# Nanobody design review: an exposed strand on a TIR domain

A phenylalanine sat midway along the exposed strand at the heart of this site, on a TIR domain-containing protein from Bacteroidota. Nothing was measured in a laboratory; all structures and effects came from computational prediction.

Target sequence: MPYLYDVFISYKRGRINEQWLNEIFLPFFENYLDNELPHKPRIFLDTSGLTPGVDFSNELFRSLIYSKCMLSIWSPPYFRRSEWCVKEFLTMQYKQEIHKLGASTVPRTLIWPIVYRDIDPLPDLVKNINYLDYSDYNVVGEAFFKSEKSLKFQEKLQEDICSIVDIINNVPEMHPDFETPEGQANTLKELVTYFETRVGQAGDSIQKPISW

Starting nanobody: DVQLVESGGGLVQPGGSLRLSCAASGRTDSIGTMGWFRQAPGKAREFVVAINWDGYINDAVSLEGRFTISRDNAKNTVYLQINSLRPEDTAVYYCASSRIYYGGGPLRPSDMDYWGQGTLVTVSS

A model of the two together, with the target as the first chain:
Amino acid sequence: MPYLYDVFISYKRGRINEQWLNEIFLPFFENYLDNELPHKPRIFLDTSGLTPGVDFSNELFRSLIYSKCMLSIWSPPYFRRSEWCVKEFLTMQYKQEIHKLGASTVPRTLIWPIVYRDIDPLPDLVKNINYLDYSDYNVVGEAFFKSEKSLKFQEKLQEDICSIVDIINNVPEMHPDFETPEGQANTLKELVTYFETRVGQAGDSIQKPISW
Amino acid sequence: DVQLVESGGGLVQPGGSLRLSCAASGRTDSIGTMGWFRQAPGKAREFVVAINWDGYINDAVSLEGRFTISRDNAKNTVYLQINSLRPEDTAVYYCASSRIYYGGGPLRPSDMDYWGQGTLVTVSS
Repeated sequence: MPYLYDVFISYKRGRINEQWLNEIFLPFFENYLDNELPHKPRIFLDTSGLTPGVDFSNELFRSLIYSKCMLSIWSPPYFRRSEWCVKEFLTMQYKQEIHKLGASTVPRTLIWPIVYRDIDPLPDLVKNINYLDYSDYNVVGEAFFKSEKSLKFQEKLQEDICSIVDIINNVPEMHPDFETPEGQANTLKELVTYFETRVGQAGDSIQKPISW
Repeated sequence: DVQLVESGGGLVQPGGSLRLSCAASGRTDSIGTMGWFRQAPGKAREFVVAINWDGYINDAVSLEGRFTISRDNAKNTVYLQINSLRPEDTAVYYCASSRIYYGGGPLRPSDMDYWGQGTLVTVSS
């Protein structure tokens, strides 16, 4: 089964300036990906994860399974106040483990994490994960485009893009467990246990228990 | 750049049906999503329905069942079938496109990259 998307974007809505995301980060990100990929980049953005208590949908699960990798945009509430973001992140970590990635002998991952605003302290879940720091560039407006920060942002992103291009170009074939409806249903069951063993590592106060 | 041209608007009676079209041209290989918004006089532009180029449909829950989107990728065209028209459906209907694929919830005008000029639908009393 082929992947549908090159990149799934995971972020806490309302805690990242949408003007920054839509007018600054995404246009350069997509352009730099387009320059490096043999096809137009297929980028997926989740618009659903705003309602407390709503179960993780089968459609969101499928979108994650069919994505080659995840751009994870970190802000202080990403791990501590968003059950949806934690579910998205842990689903991709589960995929990474099933594909036997992220170990010292095969260090490539399926998650490309950037920091929009610093998280201090980092939760146990991610304290040993390398991330890309974009916290100096989270400003917007016409003044940004005339600034030295805009040039530095573009140079940084153009260099950093090489690592997500490597992830995309070397993503394993879809694991058999994910290829069929039956396999996906079994994976969802396994994810419940996977989440329960890791929920405490995401932060001191997830607002409610993770459920599927 | 992507150019979007709507057609099919007009005057209809309550209970009637109408089919709008939106043809895309230009850099159509960059389109991830096309969809429809509408703006009634004195009101904000509101999301109606969108379809990703892979066929996934995002729709407004409040309009469920009366508005159906379809696409013809060979012609770079999307269609909006509007059934059981009411006076409150009177609005300018805008086609919009984005380079991004979306899922899970309604879209916002700020999500869209390109807009058509709009086509007026009037539902007479």

Numbering is sequential along each chain, with no antibody scheme. Initially, binder Tyr101 and Gly103 in CDR3 paired with the target backbone at Ile43, Leu45 and Thr47, around that phenylalanine, Phe44. Each candidate was built on the working design, the best up to that point.

## The strand and its flanks

The first candidate changed binder Arg27 to Lys and Leu107 to Asp. The arginine had lain near like-charged target Lys40, and the leucine had grazed target Thr47. For predicted binding, the pair was very harmful. No reliable pose emerged, leaving the cause unclear.

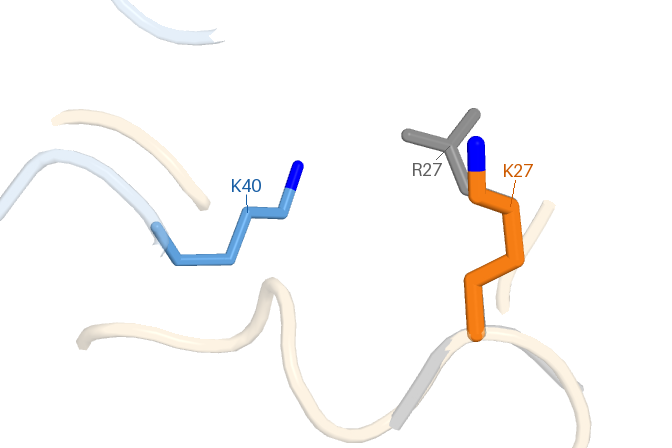
Arg27 (gray) to Lys (orange), overlaid on the earlier pose near target Lys40 (blue). Only one of the repeated predictions is pictured each time, with dashes for its possible hydrogen bonds; the discussion ignores those that don't recur across predictions.

Next came Arg99 to His, Tyr101 to Ser and Gly104 to Ser. Arg99 had formed a salt bridge with target Glu30, Tyr101 had covered target Tyr5 and Arg42 through Phe44, and Gly104 had made little contact. Our model estimated that the replacements boosted binding, and they were carried forward. His99 hydrogen-bonded to target Glu30, and Ser101 kept the backbone pairing. New hydrogen bonds from Ser104 to target Ser48, Thr51 and Glu59 may have offset the lost ring.

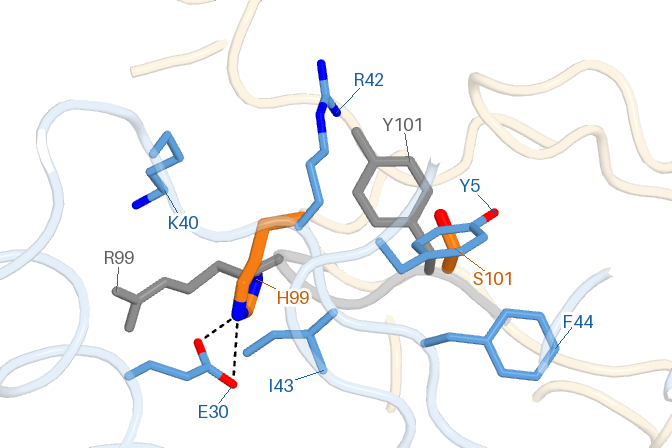
Tyr101 to Ser and Arg99 to His, with target Tyr5, Glu30 and Phe44.

Asp29 to Trp and Gly32 to Ser altered residues touching target Arg42, while Tyr56 to Val removed a ring that packed against and hydrogen-bonded to target Glu59. This candidate's affinity was estimated to be far below the working design's. Trp29 found no stable partner and Val56 only brushed target Arg62, so lost contacts were a plausible cause.

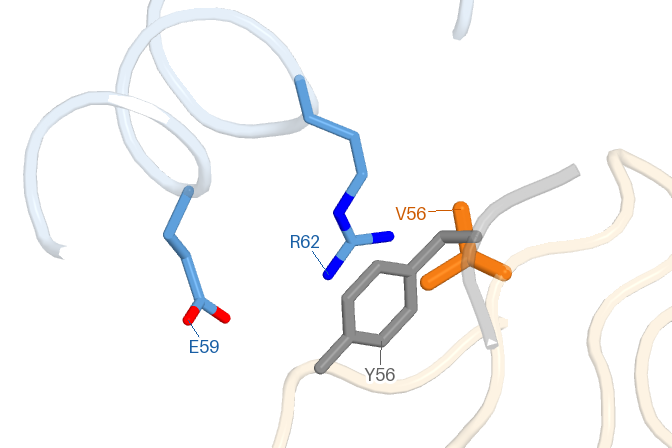
Tyr56 to Val, with target Glu59 and Arg62.

Gly103 to Thr and Gly105 to Glu replaced glycines bonded to the backbone of target Leu45 and Thr47, respectively. For modelled binding, this was severely detrimental. The complex became uncertain, perhaps because side chains crowded the loop's close approach.

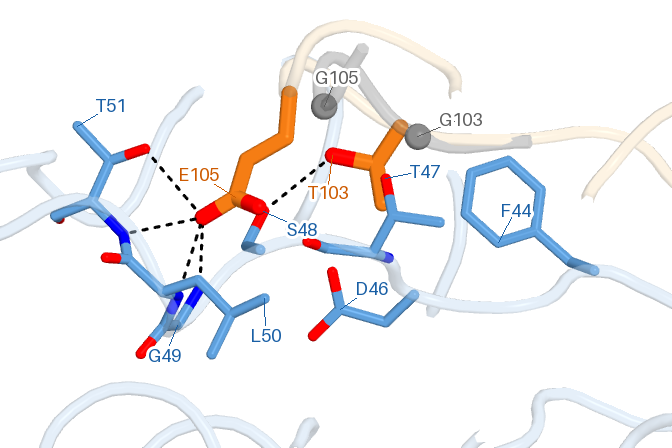
Gly103 to Thr and Gly105 to Glu, with target Phe44, Asp46 and Thr47.

Another candidate combined Tyr56 to Phe, Ser101 to Glu and Arg108 to Ala. The original residues had engaged target Glu59, the strand and Glu18, respectively. The model estimated that binding fell sharply, and offered no dependable pose. Losing the salt bridge to target Glu18 may have contributed.

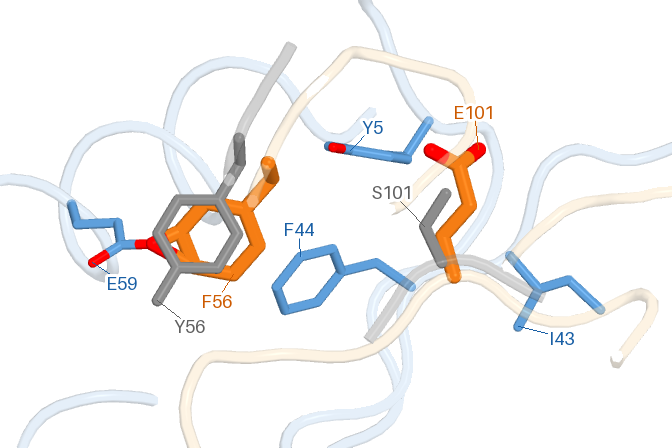
Ser101 to Glu and Tyr56 to Phe, with target Tyr5, Phe44 and Glu59.

Ile100 to Val shortened a side chain resting on target Ile43, and Gly103 to Asn added one where the backbone paired with target Leu45. Estimated affinity was much lower than the working design's. Asn103 hydrogen-bonded to target Asp46, Thr47 and Ser48, but its pairing with Leu45 vanished, suggesting that side-chain bonds were a poor substitute.

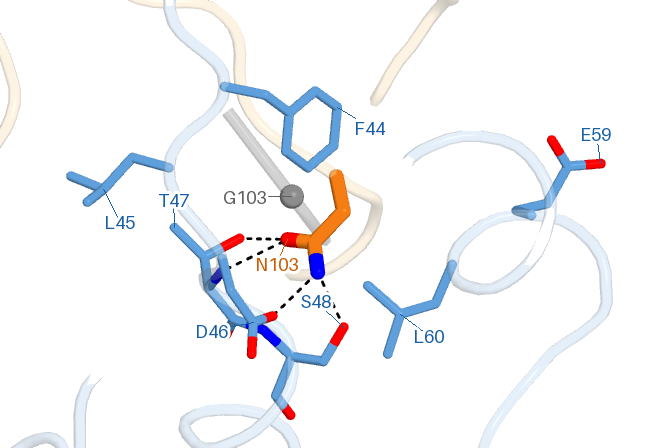
Gly103 to Asn, with target Leu45, Asp46, Thr47 and Ser48.

Tyr102 to Asp, Gly105 to Ser and Arg108 to Gly changed the binder's partners for target Leu45, Thr47 and Glu18. For predicted binding, the set was highly damaging. No trustworthy pose remained; a carboxylate would probably have suited the nonpolar leucine poorly.

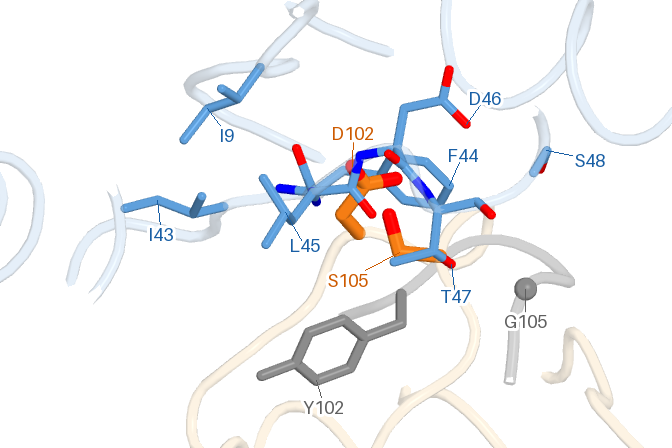
Tyr102 to Asp and Gly105 to Ser, overlaid on the earlier pose near target Leu45 and Thr47.

Ser101 to Arg and Gly103 to Glu put charges on both residues paired with target Ile43 and Leu45. Our model estimated that they greatly diminished binding. It could not place the nanobody reliably, possibly because the long side chains disrupted the pairing.

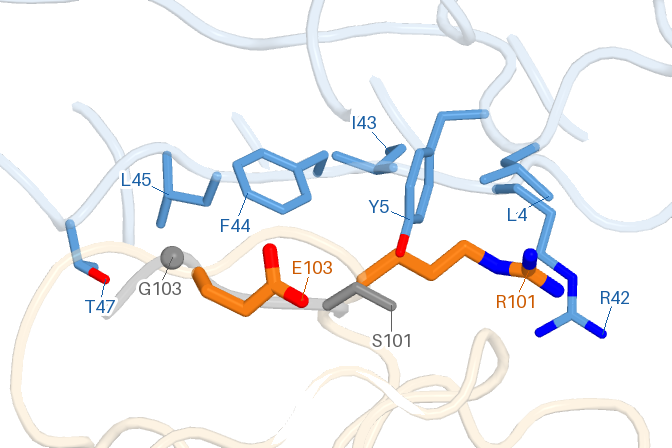
Gly103 to Glu and Ser101 to Arg, overlaid on the earlier pose near target Arg42, Phe44 and Leu45.

## The surfaces around target Tyr5 and Glu30

Asp54 to Trp, Ile100 to Tyr and Ser101 to Tyr came together. Asp54 had contacted target Leu4, Tyr5 and Arg62, Ile100 had touched target Ile43, and Ser101 had lain along the strand against target Tyr5. Estimated affinity was higher, and this became the working design. Trp54 kept the packing but lost the aspartate's polar bonds. Tyr100 spanned target Ile43 and Leu45 and hydrogen-bonded to Glu30, while Tyr101 regained its original contacts. Broader aromatic coverage probably helped, though no replacement was tested alone.

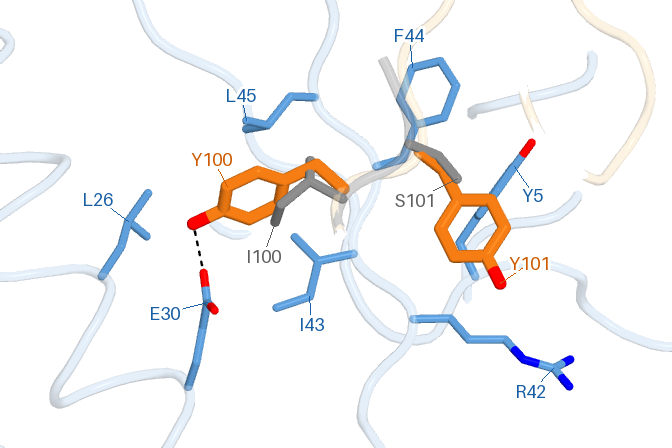
Ser101 to Tyr and Ile100 to Tyr, with target Tyr5, Glu30, Phe44 and Leu45.

The next candidate changed Tyr100 to His, Gly103 to Phe and Arg108 to Glu. Tyr100 had reached target Glu30, Gly103 had skimmed the strand, and Arg108 had paired with target Glu18. For computed binding, the combination was very harmful. Without a credible pose, crowding at the strand and repulsion from that Glu18 remained guesses.

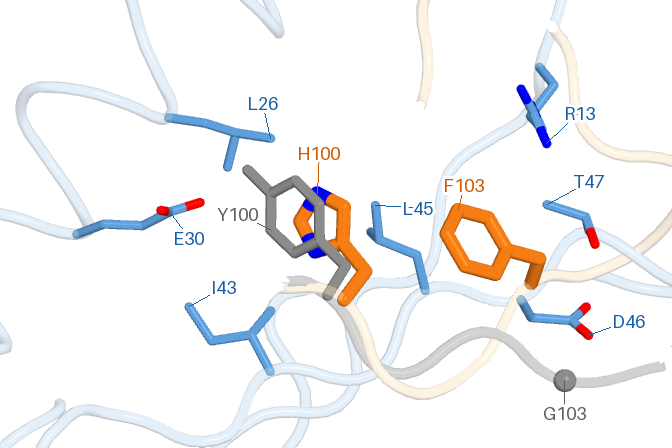
Tyr100 to His and Gly103 to Phe, overlaid on the earlier pose near target Glu30 and Leu45.

Tyr100 to Phe and Tyr101 to Phe removed the hydroxyls from the rings on the strand, alongside Ile57 to Gln at a position without lasting contact. Our model estimated that binding hardly changed, and the working design stood. Both rings kept their packing, and Phe100 touched target Leu26 while losing the hydrogen bond to Glu30. The rings apparently mattered more than their hydroxyls.

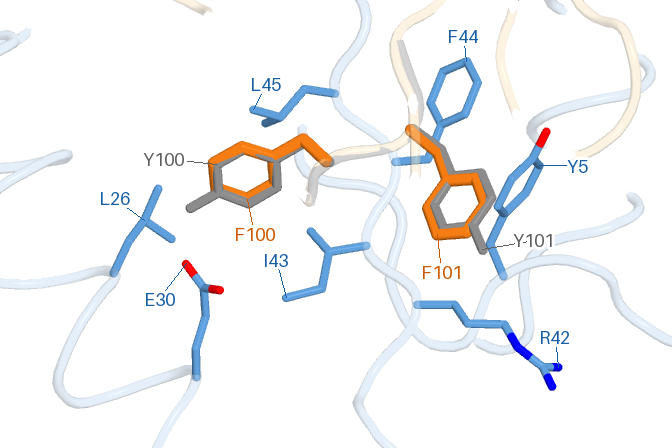
Tyr100 and Tyr101 to Phe, with target Tyr5, Leu26, Glu30 and Phe44.

Tyr56 to Asp, Tyr101 to Ile and Gly105 to Trp replaced two rings lying against target Phe44 and a glycine bonded to target Thr47. Affinity was estimated to be far lower than the working design's. Trp105 gained packing but lost that bond, Ile101 kept the backbone pairing, and Asp56 scarcely reached the target. The new bulk seemingly could not repay the losses.

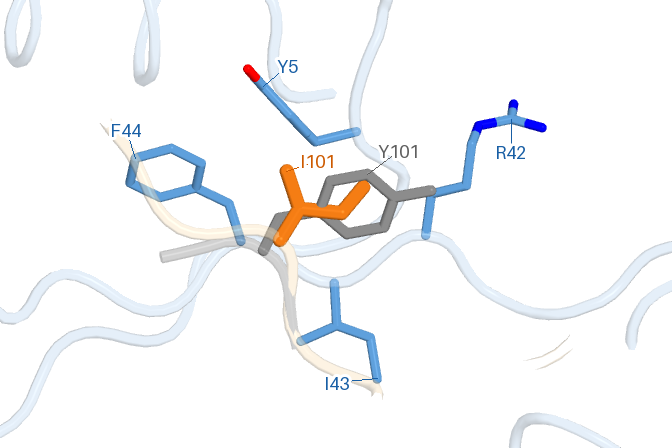
Tyr101 to Ile, with target Tyr5, Arg42, Ile43 and Phe44.

## Target Leu45 and the loop beyond it

Ser104 to Gly and Pro106 to Glu replaced a serine by then only grazing target Ser48 and Glu59, and a proline resting on target Leu50. For predicted binding, the pair was beneficial, and both were kept. Neither new residue made much contact, but binder Gly103 regained hydrogen bonds to target Thr47, and binder Tyr56 bonded to the backbone of target Leu60. The loop may have settled into a better fit.

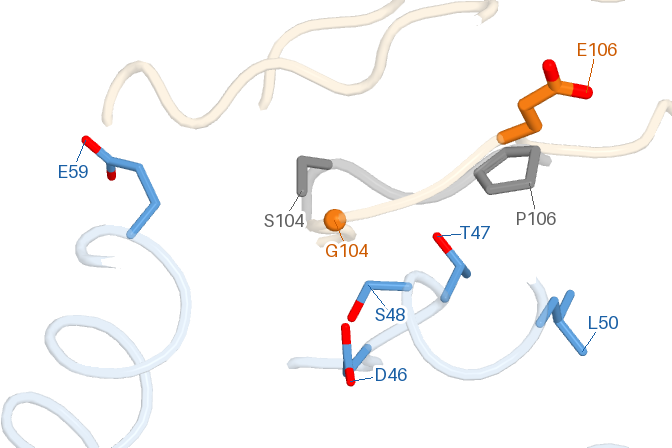
Ser104 to Gly and Pro106 to Glu, with target Thr47, Ser48 and Leu50.

Tyr56 to Phe removed the hydroxyl bonded to target Leu60, and Tyr102 to Asn removed a ring covering target Leu45 and Thr47. Our model estimated that this diminished binding. Phe56 still met target Phe44 and Glu59 but lost Leu60, and Asn102 made only glancing contact. Either loss could have been responsible.

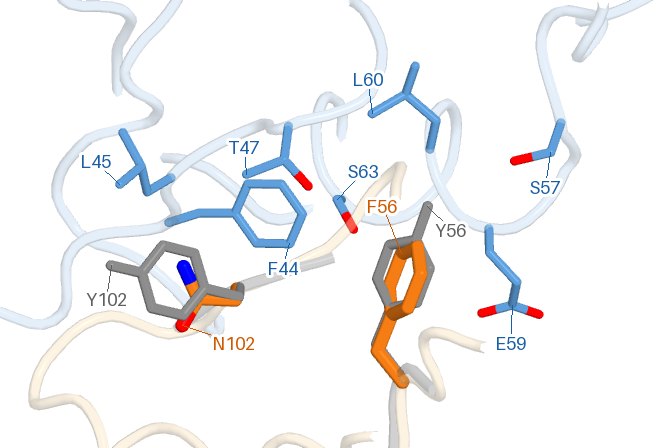
Tyr56 to Phe and Tyr102 to Asn, with target Phe44, Leu45, Glu59 and Leu60.

Tyr100 to Pro, Gly104 to Ala and Gly105 to Gln replaced the ring spanning target Leu26, Glu30, Ile43 and Leu45, and two glycines beside target Thr47. Estimated affinity fell far below the working design's, with no convincing pose. Proline could have both uncovered that patch and distorted the backbone.

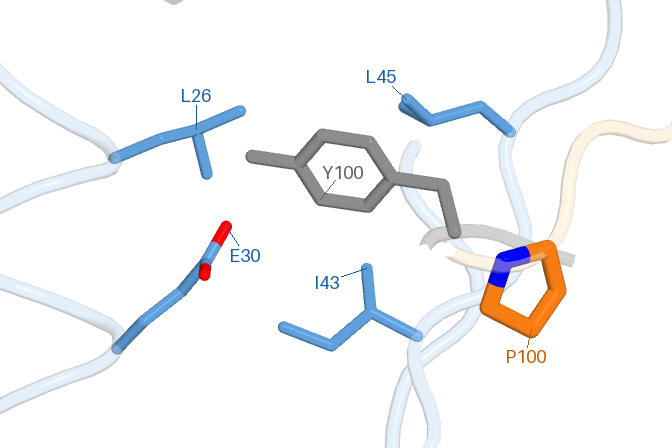
Tyr100 to Pro, overlaid on the earlier pose near target Leu26, Glu30, Ile43 and Leu45.

Tyr100 to Val exchanged the same ring, together with Gly104 to Ser where the binder lightly touched target Asp46 through Ser48. For modelled binding, this was very harmful. Val100 reached only target Leu45. Ser104 gained hydrogen bonds, but binder Gly103 lost its backbone pairing with target Thr47. Because Ser104 had appeared in earlier working designs, the missing ring seemed the likelier cause.

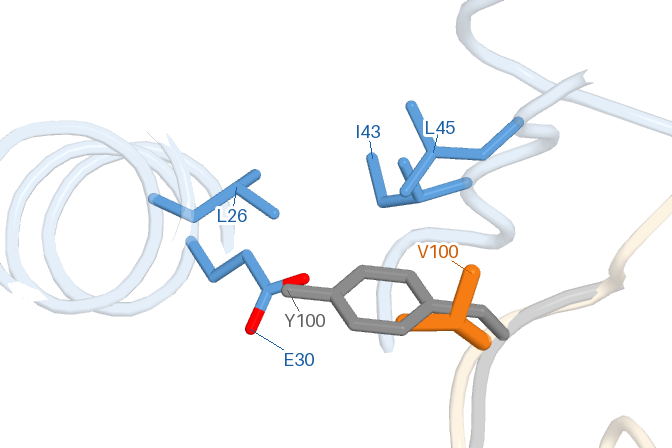
Tyr100 to Val, with target Leu26, Glu30, Ile43 and Leu45.

## The whole interface

The best design was the candidate that introduced Ser104 to Gly and Pro106 to Glu. Its net replacements were Asp54 to Trp, Arg99 to His, Ile100 to Tyr and Pro106 to Glu. It had a confidently modelled interface and was predicted to bind far better than the start.

Final nanobody: DVQLVESGGGLVQPGGSLRLSCAASGRTDSIGTMGWFRQAPGKAREFVVAINWWGYINDAVSLEGRFTISRDNAKNTVYLQINSLRPEDTAVYYCASSHYYYGGGELRPSDMDYWGQGTLVTVSS

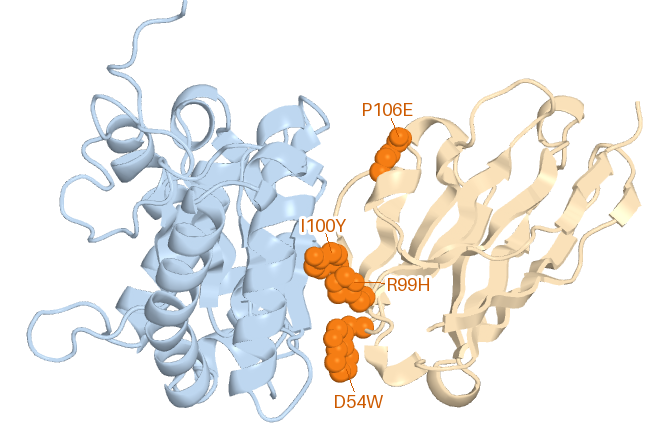
The final complex, with the target pale blue, the binder pale orange and side chains differing from the start as orange spheres.

The predictions favored a CDR3 whose backbone paired with target Ile43, Leu45 and Thr47, surrounded by aromatic side chains. Tyrosine or phenylalanine served at binder position 100, over target Leu26, Ile43 and Leu45, and at 101, over target Tyr5 and Phe44, although serine was once tolerated there. The favored design also set Tyr102 against target Leu45, Trp54 against target Leu4 and Tyr5, and Tyr56 against target Phe44, Glu59 and Leu60. Binder His99 and Arg108 supplied polar partners for target Glu30 and Glu18.

The predictions disfavored side chains at binder Gly103 and Gly105, valine or proline at 100, and losing Tyr56, Tyr102 or Arg108. Because every candidate carried several replacements, these preferences remained inferences from recurring patterns.